# Side-chain replacements in a minibinder against ZapD

The target is the bacterial cell division protein ZapD.

Target sequence: MSPRYQIFEQPLNERIRMCLRVETLMKRFHYFASLKGDWSAYSALLTILELTALLERGDLKQELMKELERQHASLKALSKHQGIDHSKLDLILGKQKHSLDRLHQLDGKLGEHLKRVDFLLGIKQRTSIPGGTCDFDMPQLRFWLNQTHEERLSDLHEWVAPYTKLEEVIGLILTTIRDSASAKAVVAEKGFYQQSLDTKQSTQLIRISLDSKELIYPEISAGKHRYSVRFRQINPGDAMVTQVKQDVKFLLSRCSL

Starting binder sequence: MSEEKRKELRYAASRAIPYMNIFGPDGATLDDLRKFIRSYGKDQGFDDTTIAQVHEVYMEMMA

Predicted structure:
């Protein structure tokens, strides 16, 4: 059953883009790992490989520490002000400090723990070949898939463990950013909405909510000085997606923390 | 009022809005907002007239 509202997000910088990508992959991992089928276990495994490939190219640990330090400094300055809930503030400041400590304790480069796992290397080498992991190509994979759900899950949790530590930190960062904005009702005239980006006010994330009964979705693009939202129409029974020409009411959040 | 002053008021309000969204008390009142904007505005070096103007701009942005 579809949710009542659909949410679409556009990151406005590389740091938040990486956070959202890891969040998405971790959600996919948890979903497939929770299902008992052998092909669900394989999908969870492929998600771990995708996470590893994503994380090899960046210094996400250092970028997360920088973002936590940035948020912490801004929020700590609020301790002297009245009119806010200081219990909420102290809780978030404490969580941020715990997350920084956790990141400092992460050992080595992300993904190094998997470079010595021959099973995973064998699969990685074959994923670029369509159908390259058939039973005859890799009987070790068939053997692993024939294990119990609990045995496969134990392996999956061991392999994903360093990434779950990142997931917790990313969750704190994104929740704080998402909570920083109220959703406002706006109208895309003739299916198009555009807004200036003020370089002095750093917007991190654009969030759009649509009623899930609508057969439309937004395409969000952002440049240096503006972002735009263009709605596309899904036409049942037709292979073509068209541009919406009617006004579209939607909820918009500009997260500028 | 100058255009530069108007931009300053909008910037100050735009900085306050995220903080109240995250850390406002549950069931926050207009008095809670006034206290925060006054305390925040004094920290920014604003006089009472400017603080009142920031409050008005805040309410306009949230409307």
């Amino acid at each position: 059953m579809s949710p009542r509202y659909q949410i679409f997000e556009q990151p406005l910088n590389e740091r938040i883009r990486m956070c959202l990508r890891v969040e998405t992959l971790m959600k996919r991992f948890h979903y497939f790992a929770s299902l008992k089928g052998d092909w669900s276990a394989y999908s969870a495994l492929l998600t771990i490989l995708e996470l590893t490939a994503l994380l090899e190219r960046g210094d996400l640990k250092q970028e997360l520490m920088k973002e936590l330090e940035r948020q912490h400094a801004s929020l700590k300055a609020l301790s002297k002000h009245q009119g806010i809930d200081h219990s909420k503030l102290d809780l978030i400041l404490g969580k941020q400090k715990h997350s920084l400590d956790r990141l400092h304790q992460l050992d080595g480069k992300l993904g190094e723990h998997l470079k010595r796992v021959d099973f995973l290397l064998g699969i990685k080498q074959r994923t670029s070949i369509p159908g390259g992991t058939c039973d005859f190509d890799m009987p070790q994979l068939r053997f692993w898939l024939n294990q119990t759900h609990e045995e496969r899950l134990s392996d999956l949790h061991e392999w994903v463990a360093p990434y779950t530590k990142l997931e917790e930190v990313i969750g704190l960062i994104l929740t704080t950013i998402r909570d920083s904005a109220s959703a406002k009702a706006v109208v895309a005239e003739k299916g198009f909405y555009q807004q200036s980006l003020d370089t002095k006010q750093s917007t991190q994330l654009i969030r759009i909510s649509l009623d899930s009964k609508e057969l439309i979705y937004p395409e969000i693009s952002a440049g240096k000085h503006r972002y735009s939202v263009r709605f596309r129409q899904i036409n049942p029974g037709d292979a073509m997606v068209t541009q919406v020409k009617q006004d579209v009411k939607f909820l918009l959040s500009r997260c500028s923390l | 009022m100058s255009e530069e002053k108007r931009k300053e008021l909008r910037y100050a309000a735009s900085r306050a809005i995220p903080y109240m969204n995250i850390f406002g008390p549950d069931g926050a009142t207009l008095d809670d907002l006034r206290k925060f904007i006054r305390s925040y505005g004094k920290d920014q070096g604003f006089d009472d007239t400017t603080i009142a103007q920031v409050h008005e701009v805040y309410m306009e942005m949230m409307a």

All structures and effects on binding described here are predicted by computation, and none is measured.

## 1. Gly24→Ala

Gly24→Ala, in the loop after binder helix 1, is predicted to boost binding. The glycine backbone hydrogen-bonds to target Lys88, whereas alanine only grazes target Asp85. Binder Ala63 also loses its hydrogen bond to target Lys184, so the contacts do not explain the gain. This mutant becomes the baseline.

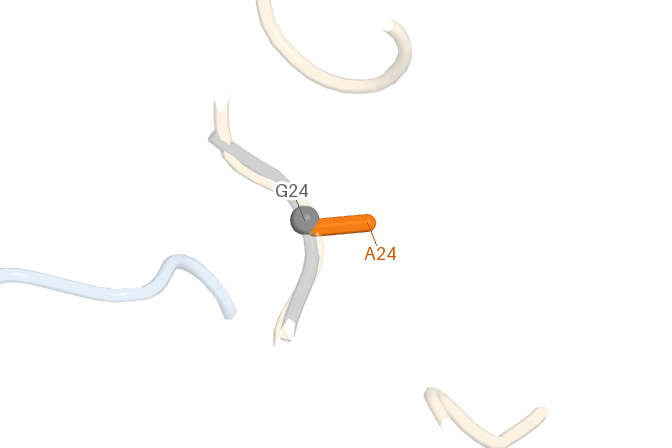
Gly24→Ala, with the old side chain gray and the new one orange; target residues, otherwise blue, are too distant to appear. In every panel, a dashed line is a polar contact in that particular model; the text counts only contacts that most of the models share.

## 2. Phe23→Gly

Phe23→Gly, in helix 1, is predicted to diminish binding sharply. The ring lies against target Leu75, Leu78, Ile84, Lys88, Leu89 and Ile92, while glycine retains only the backbone hydrogen bond with target Asp85. Uncovering this largely hydrophobic patch probably accounts for the loss.

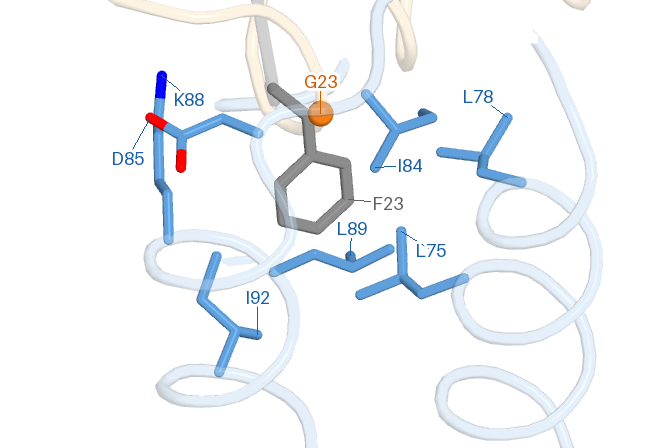
Phe23→Gly beside target Leu75, Leu78, Ile84 and Leu89.

## 3. Phe36→Leu/Ser39→Leu/Ala63→Ser

Phe36→Leu/Ser39→Leu/Ala63→Ser is predicted to be highly damaging. In helix 2 of the baseline, Phe36 contacts target Leu78, His81, Gly83 and Ile84, and Ser39 hydrogen-bonds to target His81, which a leucine side chain cannot do. The mutant cannot be placed reliably on ZapD, so its contacts are unknown.

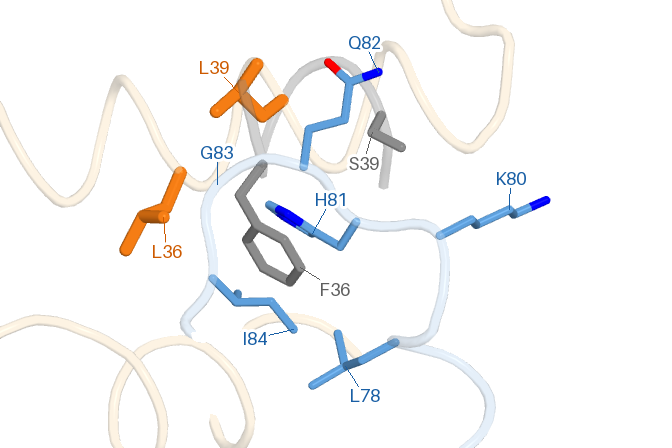
Phe36→Leu and Ser39→Leu near target Leu78, His81 and Ile84.

## 4. Tyr11→His/Phe23→Tyr/Ala63→Tyr

Together, Tyr11→His/Phe23→Tyr/Ala63→Tyr are predicted to diminish binding greatly. Binder Tyr11 ordinarily rests against target Lys200 and Gln201, but no dependable arrangement emerges for this mutant. A hydroxyl at binder position 23 may suit the hydrophobic patch poorly, although no replacement is tested alone.

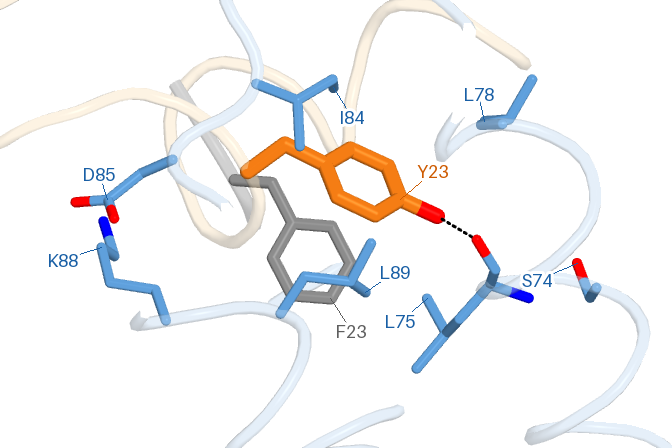
Phe23→Tyr with target Leu75, Leu78, Ile84 and Leu89.

## 5. Ile22→His

Ile22→His, in helix 1, is predicted to be severely damaging. Both residues contact target Asp179 and Ser180. Histidine gains a hydrogen bond to the backbone of target Thr176 but loses packing with target Leu257 and a backbone bond to target Lys88. The site appears to prefer an aliphatic side chain to a polar ring.

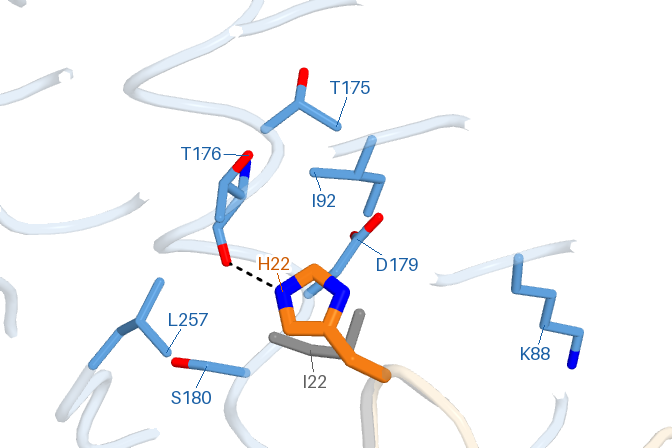
Ile22→His among target Thr176, Asp179, Ser180 and Leu257.

## 6. Ser14→Lys/Asn21→His/Pro25→Tyr

The mutant Ser14→Lys/Asn21→His/Pro25→Tyr is predicted to diminish binding markedly. Binder position 14 gives up a hydrogen bond to target Gln201 and brings a positive charge near target Arg254. Binder His21 lacks the asparagine's hydrogen bonds to target Ser180 and Ser182. Repulsion and lost bonds plausibly outweigh a new bond from binder Tyr25 to the backbone of target Ile84.

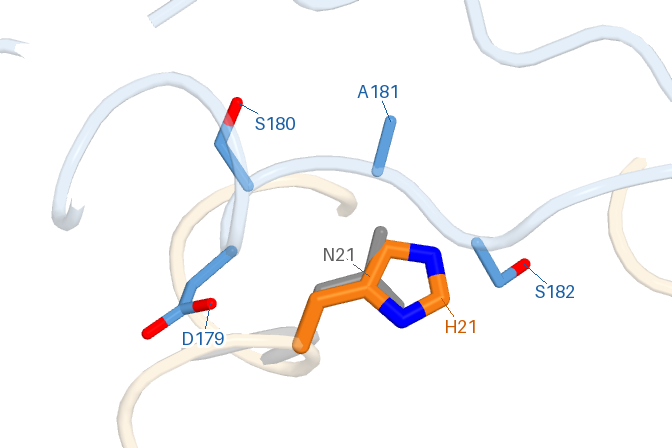
Asn21→His next to target Ser180, Ala181 and Ser182.

## 7. Asp43→Ala/Met61→Tyr/Ala63→Gly

Combining Asp43→Ala/Met61→Tyr/Ala63→Gly is predicted to be very damaging. Alanine at binder position 43 removes a salt bridge with target Lys80 and most contact with target His81. Near the binder's C-terminus, Tyr61 adds packing against target Lys184, while Gly63 makes no lasting contact. The salt bridge is a likely, though unisolated, factor.

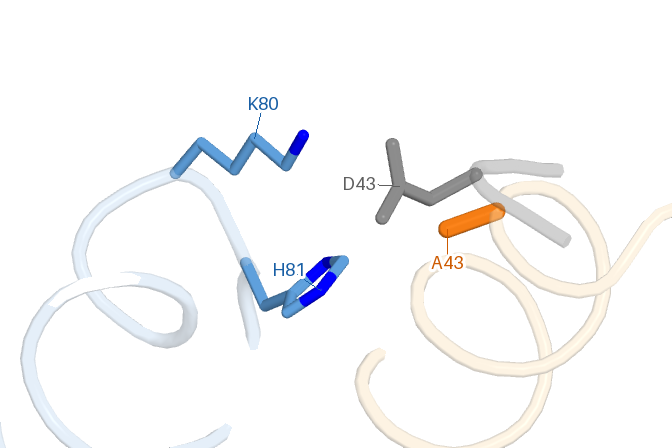
Asp43→Ala opposite target Lys80 and His81.

## 8. Ala24→His/Asp32→Tyr/Lys35→Ser

Ala24→His/Asp32→Tyr/Lys35→Ser is predicted to diminish binding substantially. Binder His24 and Tyr32 both engage target Gly83, but the short Ser35 scarcely reaches target Gln82. Binder Phe23 loses its backbone bond with target Asp85, and binder Pro25 leaves target Gly83 and Ile84. The new contacts may come at the expense of the fit against this target loop.

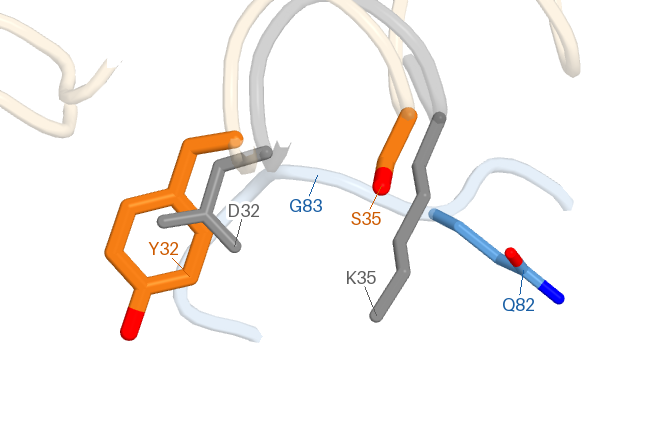
Lys35→Ser and Asp32→Tyr near target Gln82 and Gly83.

## 9. Pro18→Thr/Phe23→Leu/Ala24→Gly

The set Pro18→Thr/Phe23→Leu/Ala24→Gly is predicted to diminish binding. Binder Thr18 only brushes target Ser180, where proline packs, and binder Leu23 covers less of the hydrophobic patch. Binder Gly24 regains its bond to target Lys88, but binder Tyr19 loses target Leu75 and Leu78. Looser packing along helix 1 may be responsible, though no single replacement can be blamed.

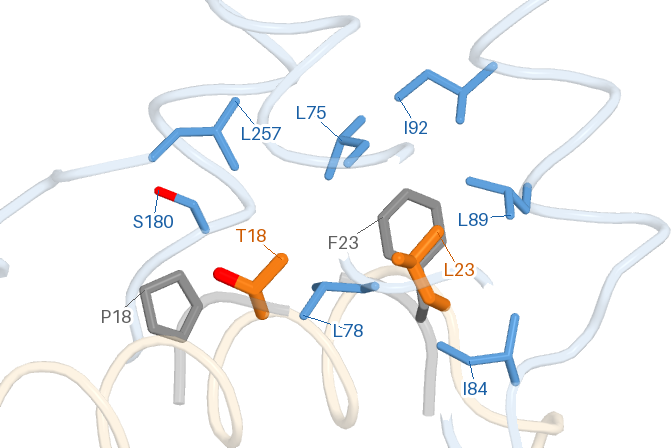
Phe23→Leu and Pro18→Thr with target Leu78, Ile84, Leu89 and Ser180.

## 10. Tyr19→Val

Tyr19→Val, in helix 1, is predicted to be tolerated, leaving binding about the same. Valine keeps contact with target Leu78 and gives up target Leu75 and Leu257, suggesting that the ring is dispensable in this setting. The baseline retains tyrosine.

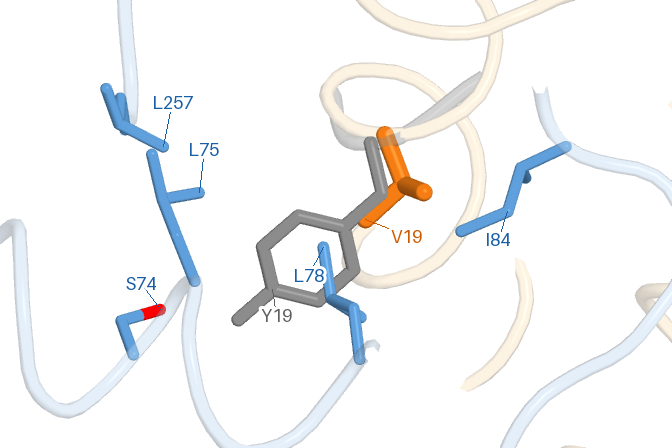
Tyr19→Val beside target Leu75, Leu78 and Leu257.

## 11. Tyr19→Ser/Asn21→Tyr/Ser39→Thr

Introducing Tyr19→Ser/Asn21→Tyr/Ser39→Thr is predicted to be strongly damaging. The original residues supply packing against target Leu75, Leu78 and Leu257, plus hydrogen bonds to target Ser180, Ser182 and His81. Disturbing these sites together may be too costly, but the modelled complex is too uncertain to show which contacts survive.

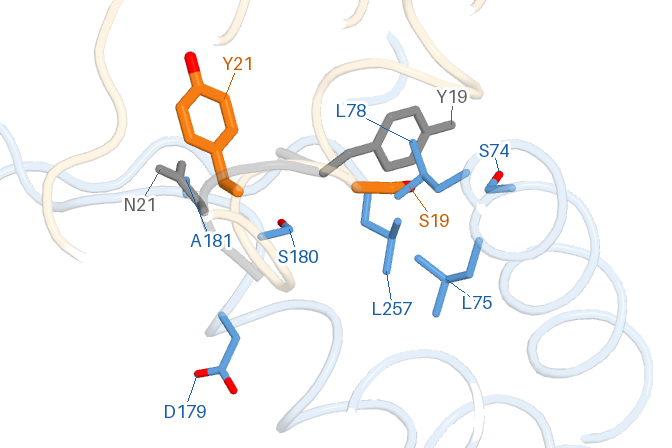
Asn21→Tyr and Tyr19→Ser near target Leu75, Leu78 and Ser180.

## 12. Tyr19→Leu

Tyr19→Leu is predicted to diminish binding steeply. Like valine, leucine keeps only target Leu78, although here binder Pro18 also loses target Ser180. The contacts do not adequately explain why these similar side chains fare so differently.

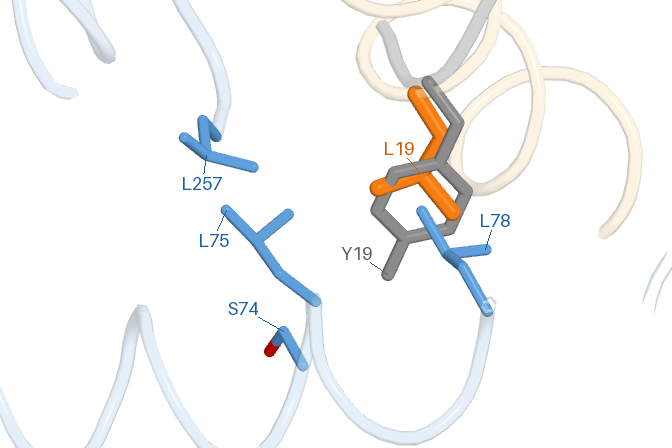
Tyr19→Leu with target Ser74, Leu75, Leu78 and Leu257.

## 13. Tyr19→Phe/Phe36→Lys/Ala63→Leu

The combination Tyr19→Phe/Phe36→Lys/Ala63→Leu is predicted to be severely damaging. No trustworthy binding geometry results. Lysine puts a charge where the binder's Phe36 ring meets target Leu78 and Ile84, a plausible mismatch, though the other replacements may contribute.

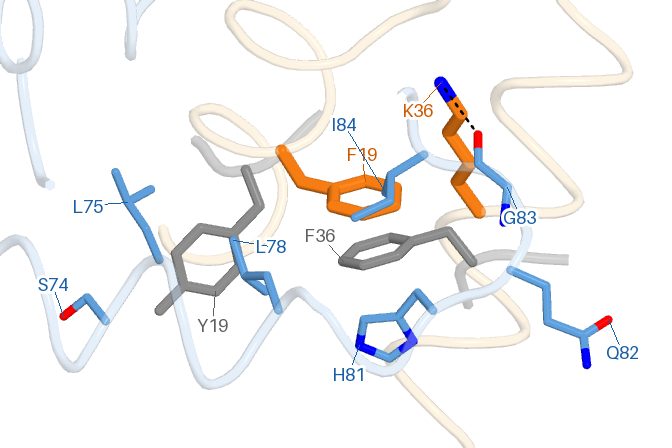
Phe36→Lys and Tyr19→Phe near target Leu75, Leu78, His81 and Ile84.

## 14. Phe23→Leu

On its own, Phe23→Leu is predicted to be advantageous. Leucine gives up target Leu75, Leu78 and Ile92 but keeps target Ile84, Lys88 and Leu89 and the backbone bond with Asp85. Binder Arg15 gains a hydrogen bond to the backbone of target Ser256. A smaller hydrophobic group may let helix 1 settle better, so the loss in mutant 9 probably involves the accompanying replacements. Leu23 joins Ala24 in the baseline.

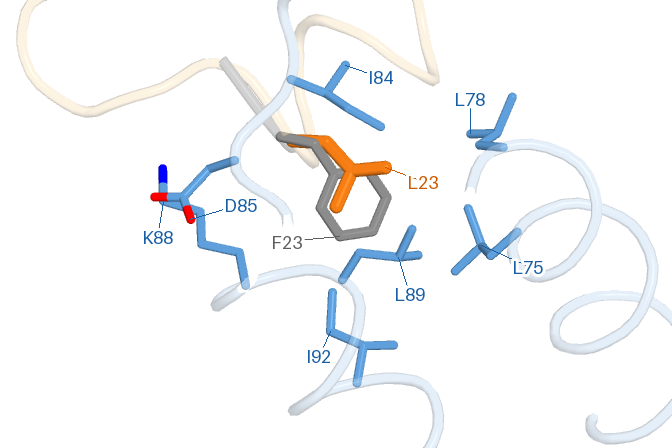
Phe23→Leu among target Ile84, Asp85, Lys88 and Leu89.

## 15. Leu23→Val/Ala24→Gly/Gly27→Asn

Leu23→Val/Ala24→Gly/Gly27→Asn is predicted to diminish binding greatly. The binder shifts, and its Val23 meets target Leu75, Leu78, Ser79 and Leu89 without the backbone bond to Asp85. Binder Tyr19 loses target Leu75 and Leu78, while binder Asn27 forms no persistent contact. A β-branched residue beside a flexible glycine may unsettle the end of the helix.

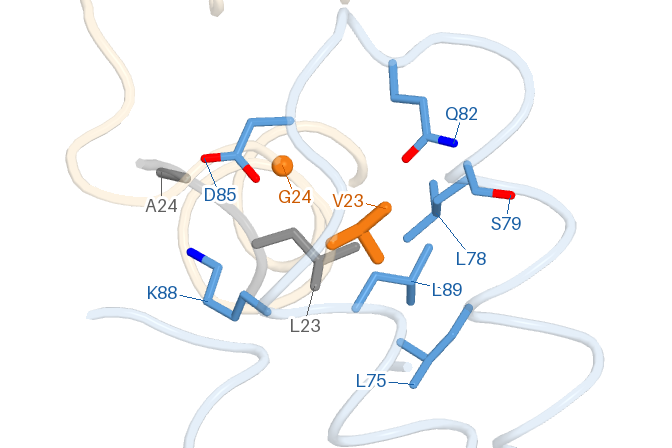
Leu23→Val and Ala24→Gly with target Leu75, Leu78, Lys88 and Leu89.

## 16. Pro18→Thr/Ile22→Leu/Arg38→Lys

Jointly, Pro18→Thr/Ile22→Leu/Arg38→Lys are predicted to boost binding. Binder position 18 moves its packing from target Ser180 to Leu257, while binder position 22 trades target Leu257 for Thr176. Binder Tyr19 gains a hydrogen bond to target Ser74, and neither residue at binder position 38 steadily contacts ZapD. Repacking of helix 1 is the likely cause, although individual contributions are unresolved. All three replacements enter the baseline.

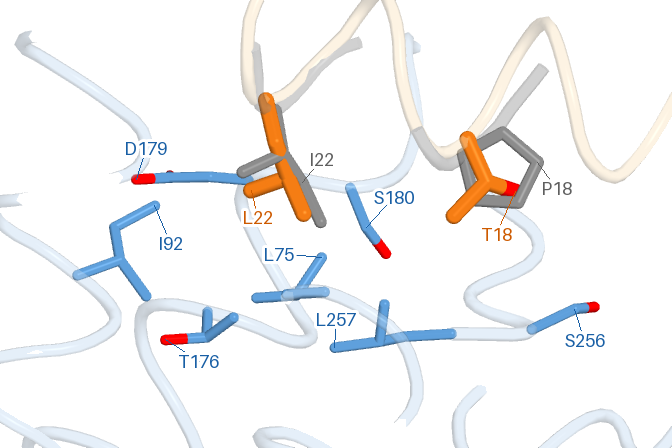
Ile22→Leu and Pro18→Thr beside target Thr176, Asp179, Ser180 and Leu257.

## 17. Tyr11→Lys

Tyr11→Lys, in helix 1, is predicted to be essentially neutral. Lysine only skims target Lys200 and Gln201, against which tyrosine rests, and binder Ser14 loses its hydrogen bond to target Gln201. These contacts seem to contribute little, and the baseline is unchanged.

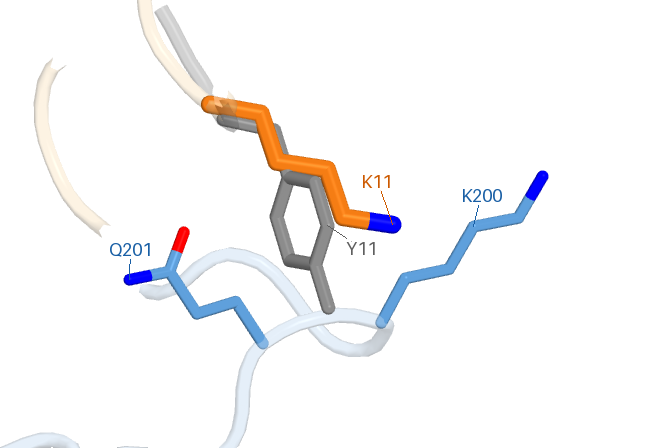
Tyr11→Lys near target Lys200 and Gln201.

## Final design and interface preferences

The best design is mutant 16, which carries Pro18→Thr/Ile22→Leu/Phe23→Leu/Gly24→Ala/Arg38→Lys and is predicted to bind far better than the starting binder.

Final binder sequence: MSEEKRKELRYAASRAITYMNLLAPDGATLDDLRKFIKSYGKDQGFDDTTIAQVHEVYMEMMA

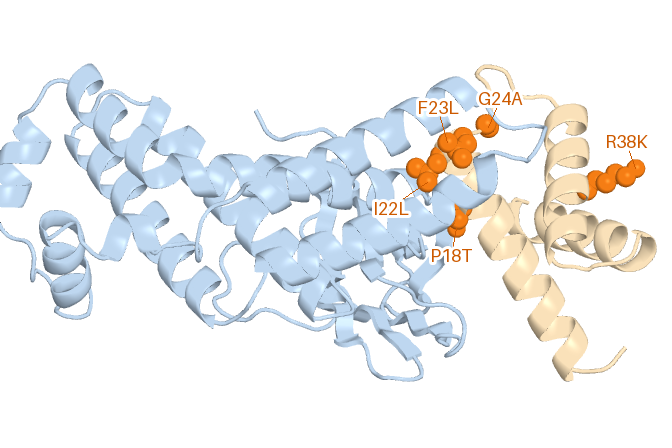
The final complex, with ZapD pale blue, the binder pale orange and side chains that differ from the start as orange spheres.

The predictions favor aliphatic side chains at the end of binder helix 1. Position 23 does best with leucine, against target Ile84, Lys88 and Leu89, with its backbone bonded to target Asp85. Position 22 accepts leucine or isoleucine near target Asp179 and Ser180, and alanine is preferred to glycine at position 24. Binder position 11 tolerates lysine, whereas position 19 accepts tyrosine or valine but not leucine.

The favored design also has Thr18 against target Leu257 and retains Phe36 against target Leu78 and Ile84. Its polar anchors are Asn21 with target Ser180, Ser39 with target His81, and Asp43 with target Lys80. Evidence for these five binder positions comes only from combined replacements, and the salt bridge from binder Asp26 to target Lys88 is untested.

The predictions disfavor removing the binder's side chain at position 23 or placing histidine at 22. Less certainly, they argue against lysine at 14 or 36 and against changes that loosen the fit to the target loop from Lys80 to Asp85.